Q: What are the target and the starting binder?

A: The target is a STAS/SEC14 domain-containing protein from Paenibacillus: MMTTFFTTDSATVSWNEKAKAVHVEFNTFVHSNELREICDKAMELQQQKGAQRMISDNRKLTVISQEDQEWISTVHNQRIQDSGIKFVAIVLPEKTIGKISMKRVVASSVAFDDIKTAFESFDTVEGAEEWLNS

The starting design is a 78-residue minibinder: SNEAFKYYLEQYINGDAGSEEELRAIRENMASLVIKDGITKDDIKSIVKDVLEDEELQEEAADELYDELQEAKKKLQQ

All structures and binding effects here are computed, not measured.

Q: Where does the binder sit?

A: Its fourth helix lies against the target helix carrying T96, I97, I100 and K103, and reaches the adjoining K95. Its first two helices meet target I97 and a neighbouring patch that includes F29, V63 and Q66.

Q: What does E64V do? Binder E64, in helix 4, rests against target T96 and hydrogen-bonds to it, backbone included.

A: Predicted affinity falls sharply, and no reliable bound structure emerges. Valine cannot accept hydrogen bonds, so losing that polar attachment is the likely cause. The starting design remains the current lead.

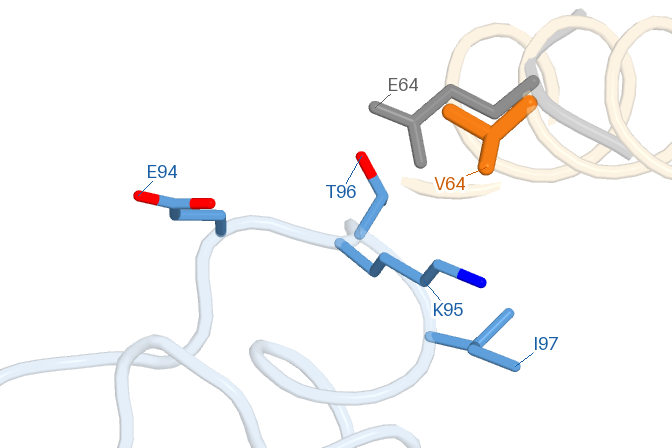
Binder swap E64V near target K95, T96 and I97, with the old side chain gray, the new one orange and target residues blue. The close-ups each come from a single predicted structure, whose polar contacts are dashed; the text counts only contacts that most of the models share.

Q: And L52I with E68S? Binder L52, in a loop, lies against target I100, while E68 in helix 4 forms a salt bridge with K95.

A: Predicted affinity is essentially unchanged, so neither swap is kept. I52 still meets I100, and S68 has no lasting partner. The salt bridge seems dispensable, though new contacts from binder I13 to target S101 and R104 may compensate.

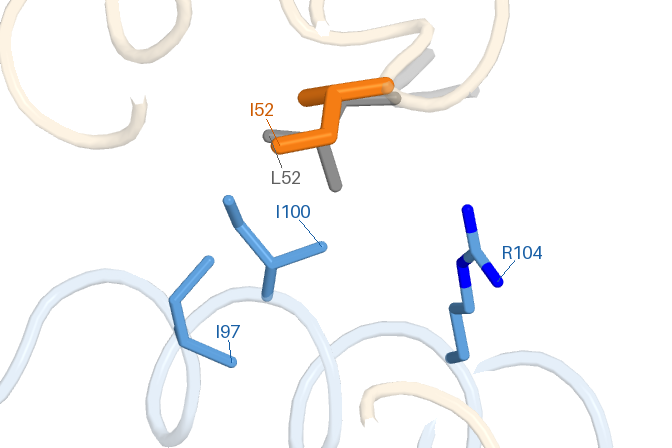
L52I beside target I97, I100 and R104.

Q: What about A17Q with E68P? The binder's loop residue A17 only grazes target F29 and H31, and E68 pairs with K95.

A: This variant is predicted to diminish binding greatly, and its placement is uncertain. Since serine is tolerated at 68, a lost salt bridge is an unlikely explanation by itself. Proline may distort helix 4, or glutamine may crowd the loop.

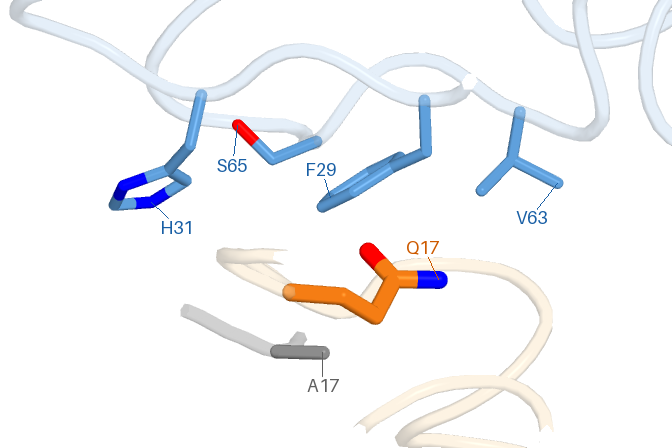
A17Q near target F29, H31, V63 and S65.

Q: How does G15Q with L57D fare? Binder G15, in the same loop, brushes target F29, V63 and S65; L57 in helix 4 leans on T96, I100 and K103.

A: Predicted affinity is much lower, with no dependable model of the complex. Aspartate would put a charge against nonpolar I100, and glutamine needs room that glycine does not. Either could be responsible.

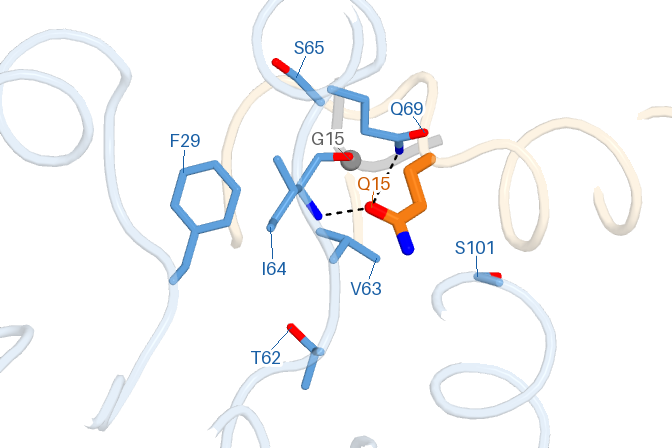
G15Q among target F29, V63, I64 and S65.

Q: Take Y12Q with E60Q. Binder Y12 in helix 1 covers target I97, and E60 in helix 4 touches and hydrogen-bonds to T96.

A: Predicted affinity decreases, and the binding arrangement becomes unclear. Glutamine offers I97 less nonpolar surface than an aromatic ring, while at 60 it can still hydrogen-bond but lacks the charge. Their effects cannot be separated.

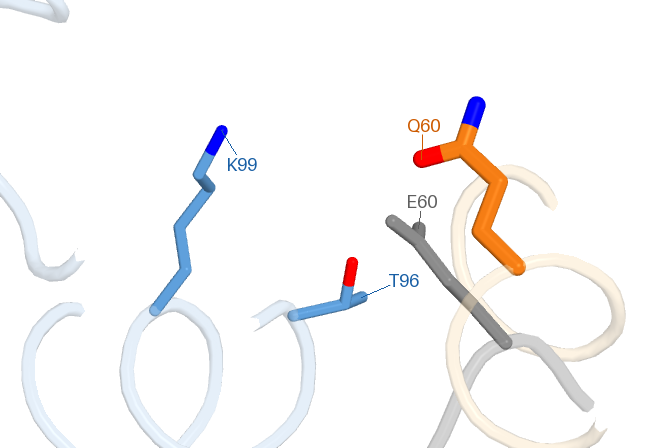
E60Q next to target T96 and K99.

Q: What if L57Q comes with E64L? Both original binder residues touch target T96, with L57 also reaching I100 and K103, and E64 supplying hydrogen bonds.

A: Predicted affinity falls steeply, leaving no trustworthy bound model. Leucine, like valine, cannot accept hydrogen bonds at 64, and glutamine probably suits I100 less well than leucine does.

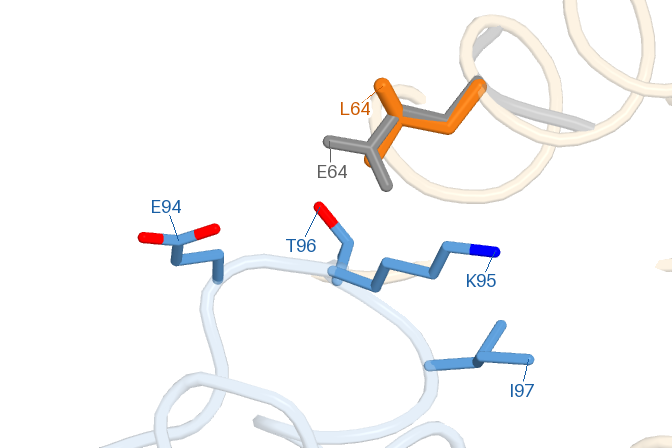
E64L near target K95, T96 and I97.

Q: And E64Q with E68Y, replacing the binder glutamates that engage target T96 and K95?

A: Predicted affinity is far lower, and the binder has no clear placement. Both negative charges near K95 are gone. Position 64 also faces the start of a target helix, where exposed backbone NH groups generally favor a carboxylate. That may matter, although the bulky tyrosine could contribute too.

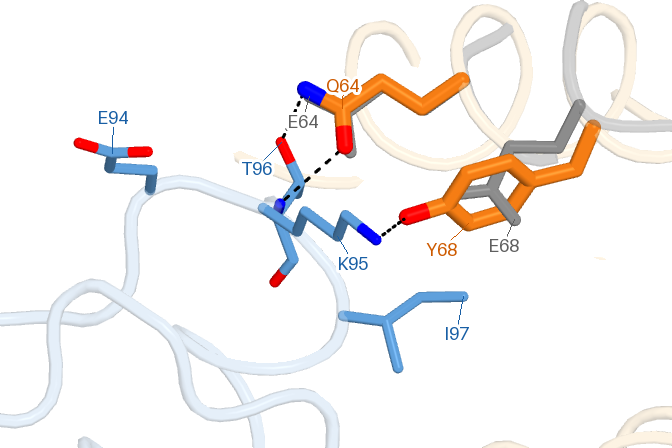
E64Q and E68Y alongside target E94, K95, T96 and I97.

Q: What comes of I13V with L52F? Binder I13 in helix 1 lightly touches target V63, I97 and S101, and L52 meets I100.

A: Predicted affinity holds about level, and the current lead stays. V13 settles against I97, and F52 spans I97 and I100. Position 52 appears to accept nonpolar side chains of different shapes.

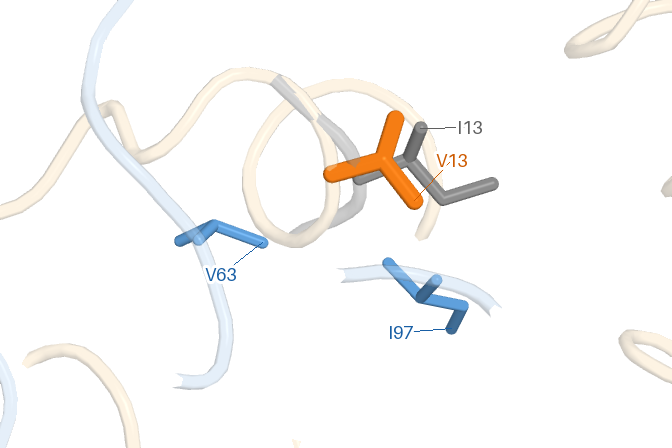
I13V beside target V63 and I97.

Q: How about I13T with E20K? Binder I13 skims that same patch, and E20 in helix 2 hydrogen-bonds to target T28.

A: The pair is predicted to diminish binding, and the complex is not reliably modelled. Threonine resembles the tolerated valine in shape but brings a hydroxyl into nonpolar surroundings. Lysine reverses the charge at 20 and may break the T28 bond, so the cause stays open.

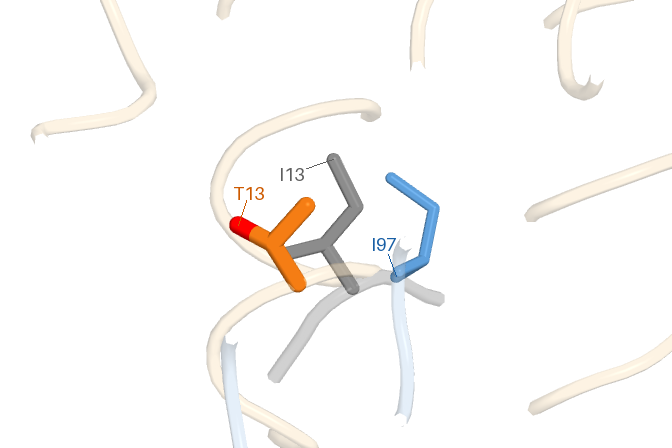
I13T near target I97.

Q: What happens with G15I and A17Y? Both original binder loop residues sit lightly against target F29, with G15 also near V63 and S65, and A17 near H31.

A: Predicted affinity decreases greatly, with no convincing bound arrangement. The loop may lack room for these bulky side chains, or isoleucine may disfavor its backbone shape.

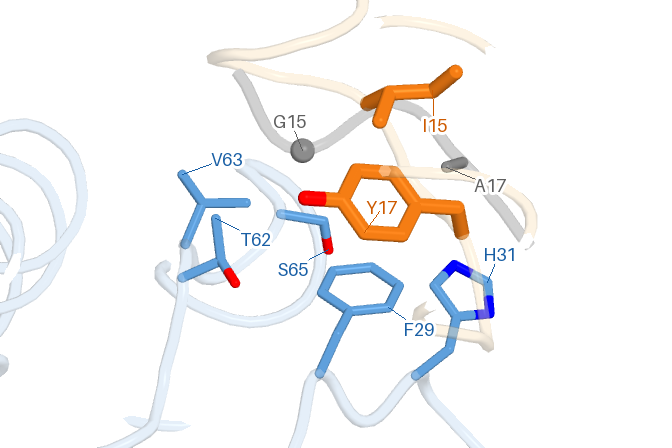
G15I and A17Y near target F29, H31, V63 and S65.

Q: And G15P with E64D? Binder G15 makes only glancing contacts, while E64 hydrogen-bonds to target T96.

A: Predicted affinity barely moves, so neither is carried forward. P15 rests on target V63 and forms a backbone hydrogen bond with Q66, showing that glycine is not essential. D64 still hydrogen-bonds to T96, though the backbone bond and the salt bridge between binder E68 and target K95 disappear. Keeping a carboxylate may be why aspartate is tolerated.

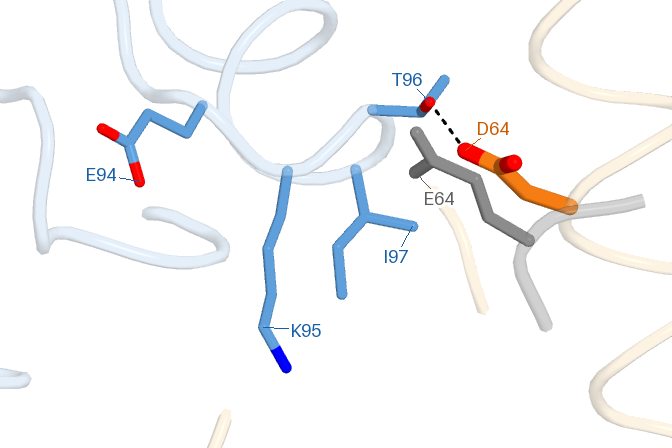
E64D beside target K95, T96 and I97.

Q: What does I13V do alone, given binder I13's faint contact with target V63, I97 and S101?

A: Predicted affinity is about the same, and the swap is left behind. Valine grazes the same residues, so isoleucine's extra carbon seems to add little. This also suggests that L52F, its earlier partner, is roughly neutral.

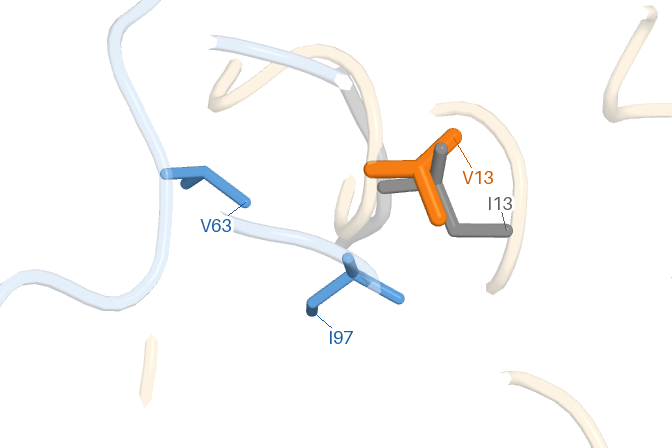
I13V with target V63 and I97.

Q: What about Y12H with A17R? Binder Y12 lies on target I97, and A17 just reaches F29 and H31.

A: Predicted affinity falls a long way, and the binder's position is unresolved. Histidine is a smaller, more polar cover for I97, and arginine adds bulk and charge to the loop. Each larger residue tried at 17 accompanies a loss, but always with a second swap.

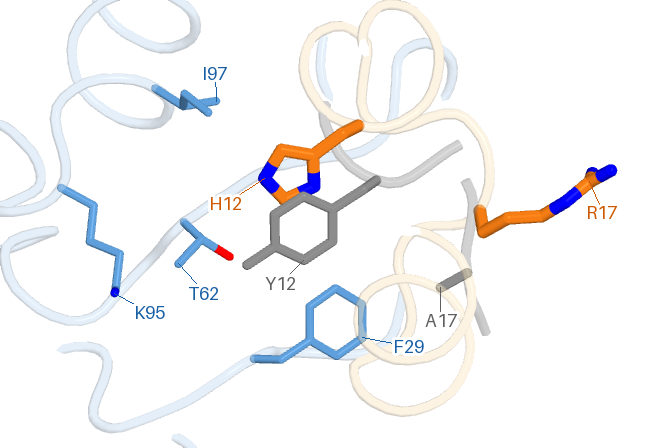
Y12H and A17R near target F29, T62, K95 and I97.

Q: How does D16E with A61L fare? The binder's loop residue D16 has no consistent target contact, and A61 in helix 4 touches T96.

A: Predicted affinity rises substantially, and this variant becomes the current lead. L61 reaches target T96, I97 and I100, while E16 only brushes Q66. Binder G15 gains a backbone hydrogen bond with Q66, and E64 gains one to the backbone of I97. Leucine plausibly fills a nonpolar gap that alanine leaves open, although the swaps are not separated here.

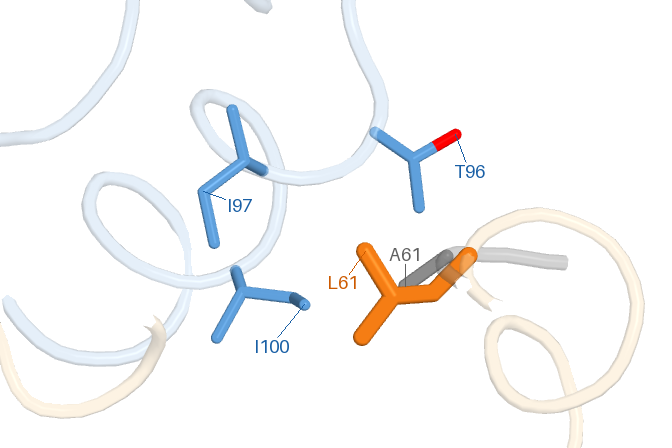
A61L against target T96, I97 and I100.

Q: From that lead, what do L61D and E68K do? Binder L61 sits against target T96, I97 and I100, and E68 pairs with K95.

A: They are predicted to diminish binding severely, and no credible bound structure results. Aspartate would bury a charge beside isoleucines, and lysine would face the like-charged K95. Both are plausible penalties.

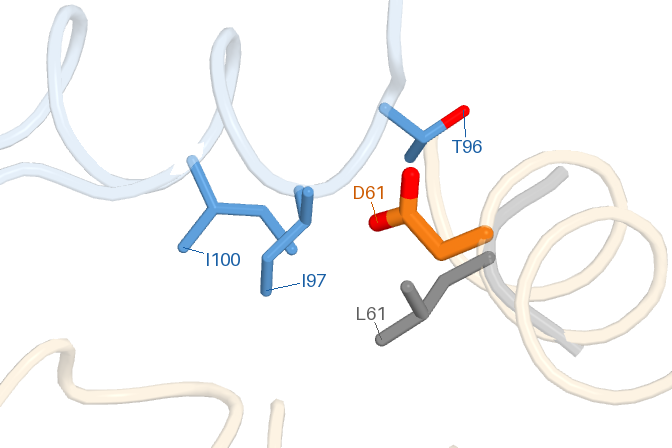
L61D near target T96, I97 and I100.

Q: And K6E with L61A? Binder K6 in helix 1 has no regular target partner, and L61 occupies the patch around I97 and I100.

A: Predicted affinity is lower, so L61 stays. A61 scarcely reaches T96 and I100, and binder E64 loses its bond to the I97 backbone. As E6 makes no lasting contact either, this supports a role for leucine's bulk, though an indirect effect of K6E remains possible.

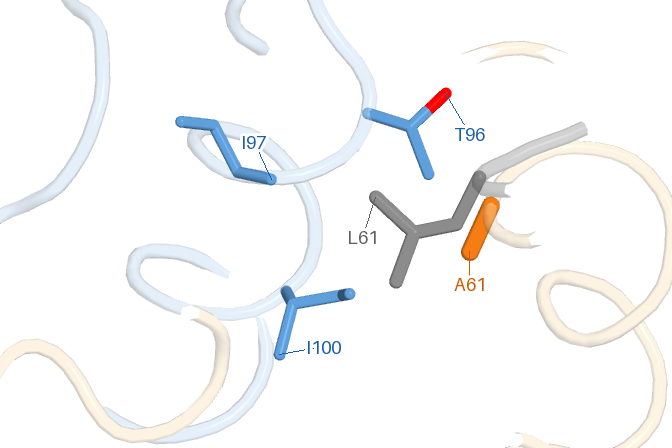
L61A beside target T96, I97 and I100.

Q: What about G18E with L23Y? In the current lead, the backbone of binder loop residue G18 hydrogen-bonds to target H31, and L23 in helix 2 touches V63.

A: Predicted affinity increases, and both swaps join the current lead. Y23 contacts F29 as well as V63, whereas E18 lands near the like-charged target E67. The tyrosine's broader nonpolar contact is the more natural explanation, but neither swap appears alone.

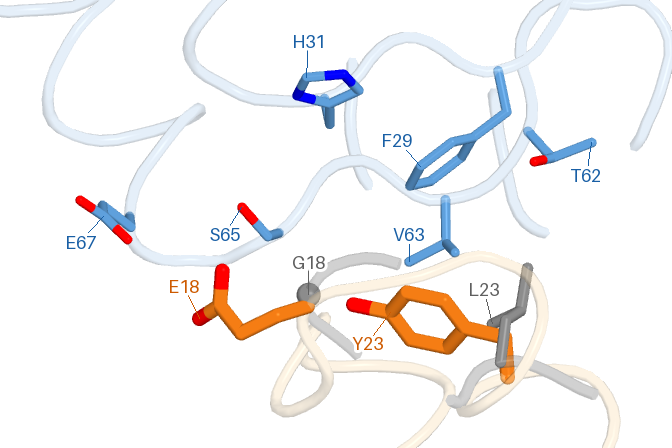
L23Y and G18E near target F29, H31, V63 and E67.

Q: What does R27K do? Binder R27, in helix 2, has no persistent contact with the target.

A: It is predicted to boost binding, making this variant the current lead. K27 lies near target K95, another positive charge, so its contacts do not explain the gain.

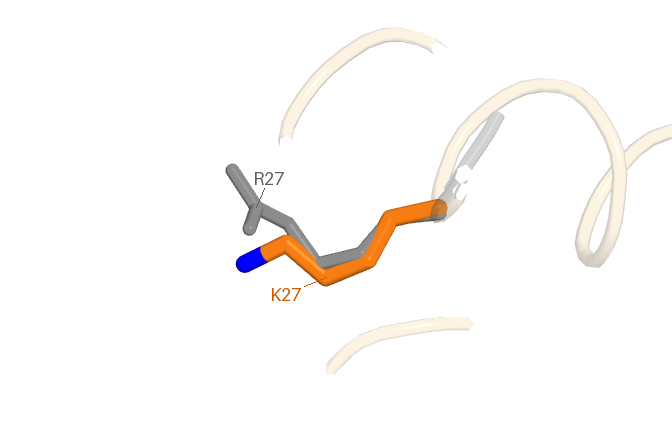
R27K on the binder, with no target residue close enough to be drawn.

Q: Which design comes out best overall?

A: The one carrying D16E, G18E, L23Y, R27K and A61L. Its predicted affinity is far higher than the starting design's, and its interface is modelled with confidence: SNEAFKYYLEQYINGEAESEEEYRAIKENMASLVIKDGITKDDIKSIVKDVLEDEELQEELADELYDELQEAKKKLQQ

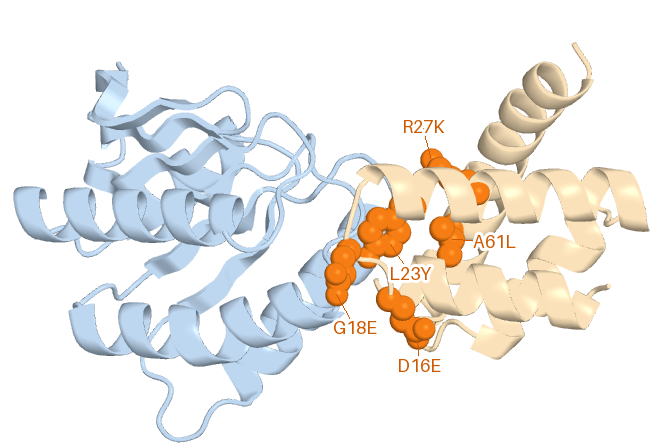
The final complex, with the target pale blue, the binder pale orange and side chains that differ from the start as orange spheres.

Q: So what does this target want from a binder?

A: The predictions favor nonpolar cover for target T96, I97 and I100, supplied by binder L61, L57, Y12 and L52. Leucine looks preferable to alanine at 61, while 52 tolerates leucine, isoleucine or phenylalanine, and 13 takes isoleucine or valine.

They also favor a carboxylate at binder 64, where glutamate hydrogen-bonds to the backbone of target T96 and I97. In the final model, binder E60, E53 and E68 form salt bridges with target K99, R104 and K95 respectively, though the one from E68 appears expendable.

On the neighbouring patch, the favored design lays binder Y23 across target F29 and V63, and uses the backbone of G15 and E18 to hydrogen-bond with target Q66 and H31. It also prefers lysine to arginine at 27, for no evident reason.

The clearest thing to avoid is a nonpolar residue at binder 64. Paired swaps also argue, less firmly, against polar replacements at 12, 13, 57 and 61, bulky side chains at 15 and 17, and proline or a positive charge at 68.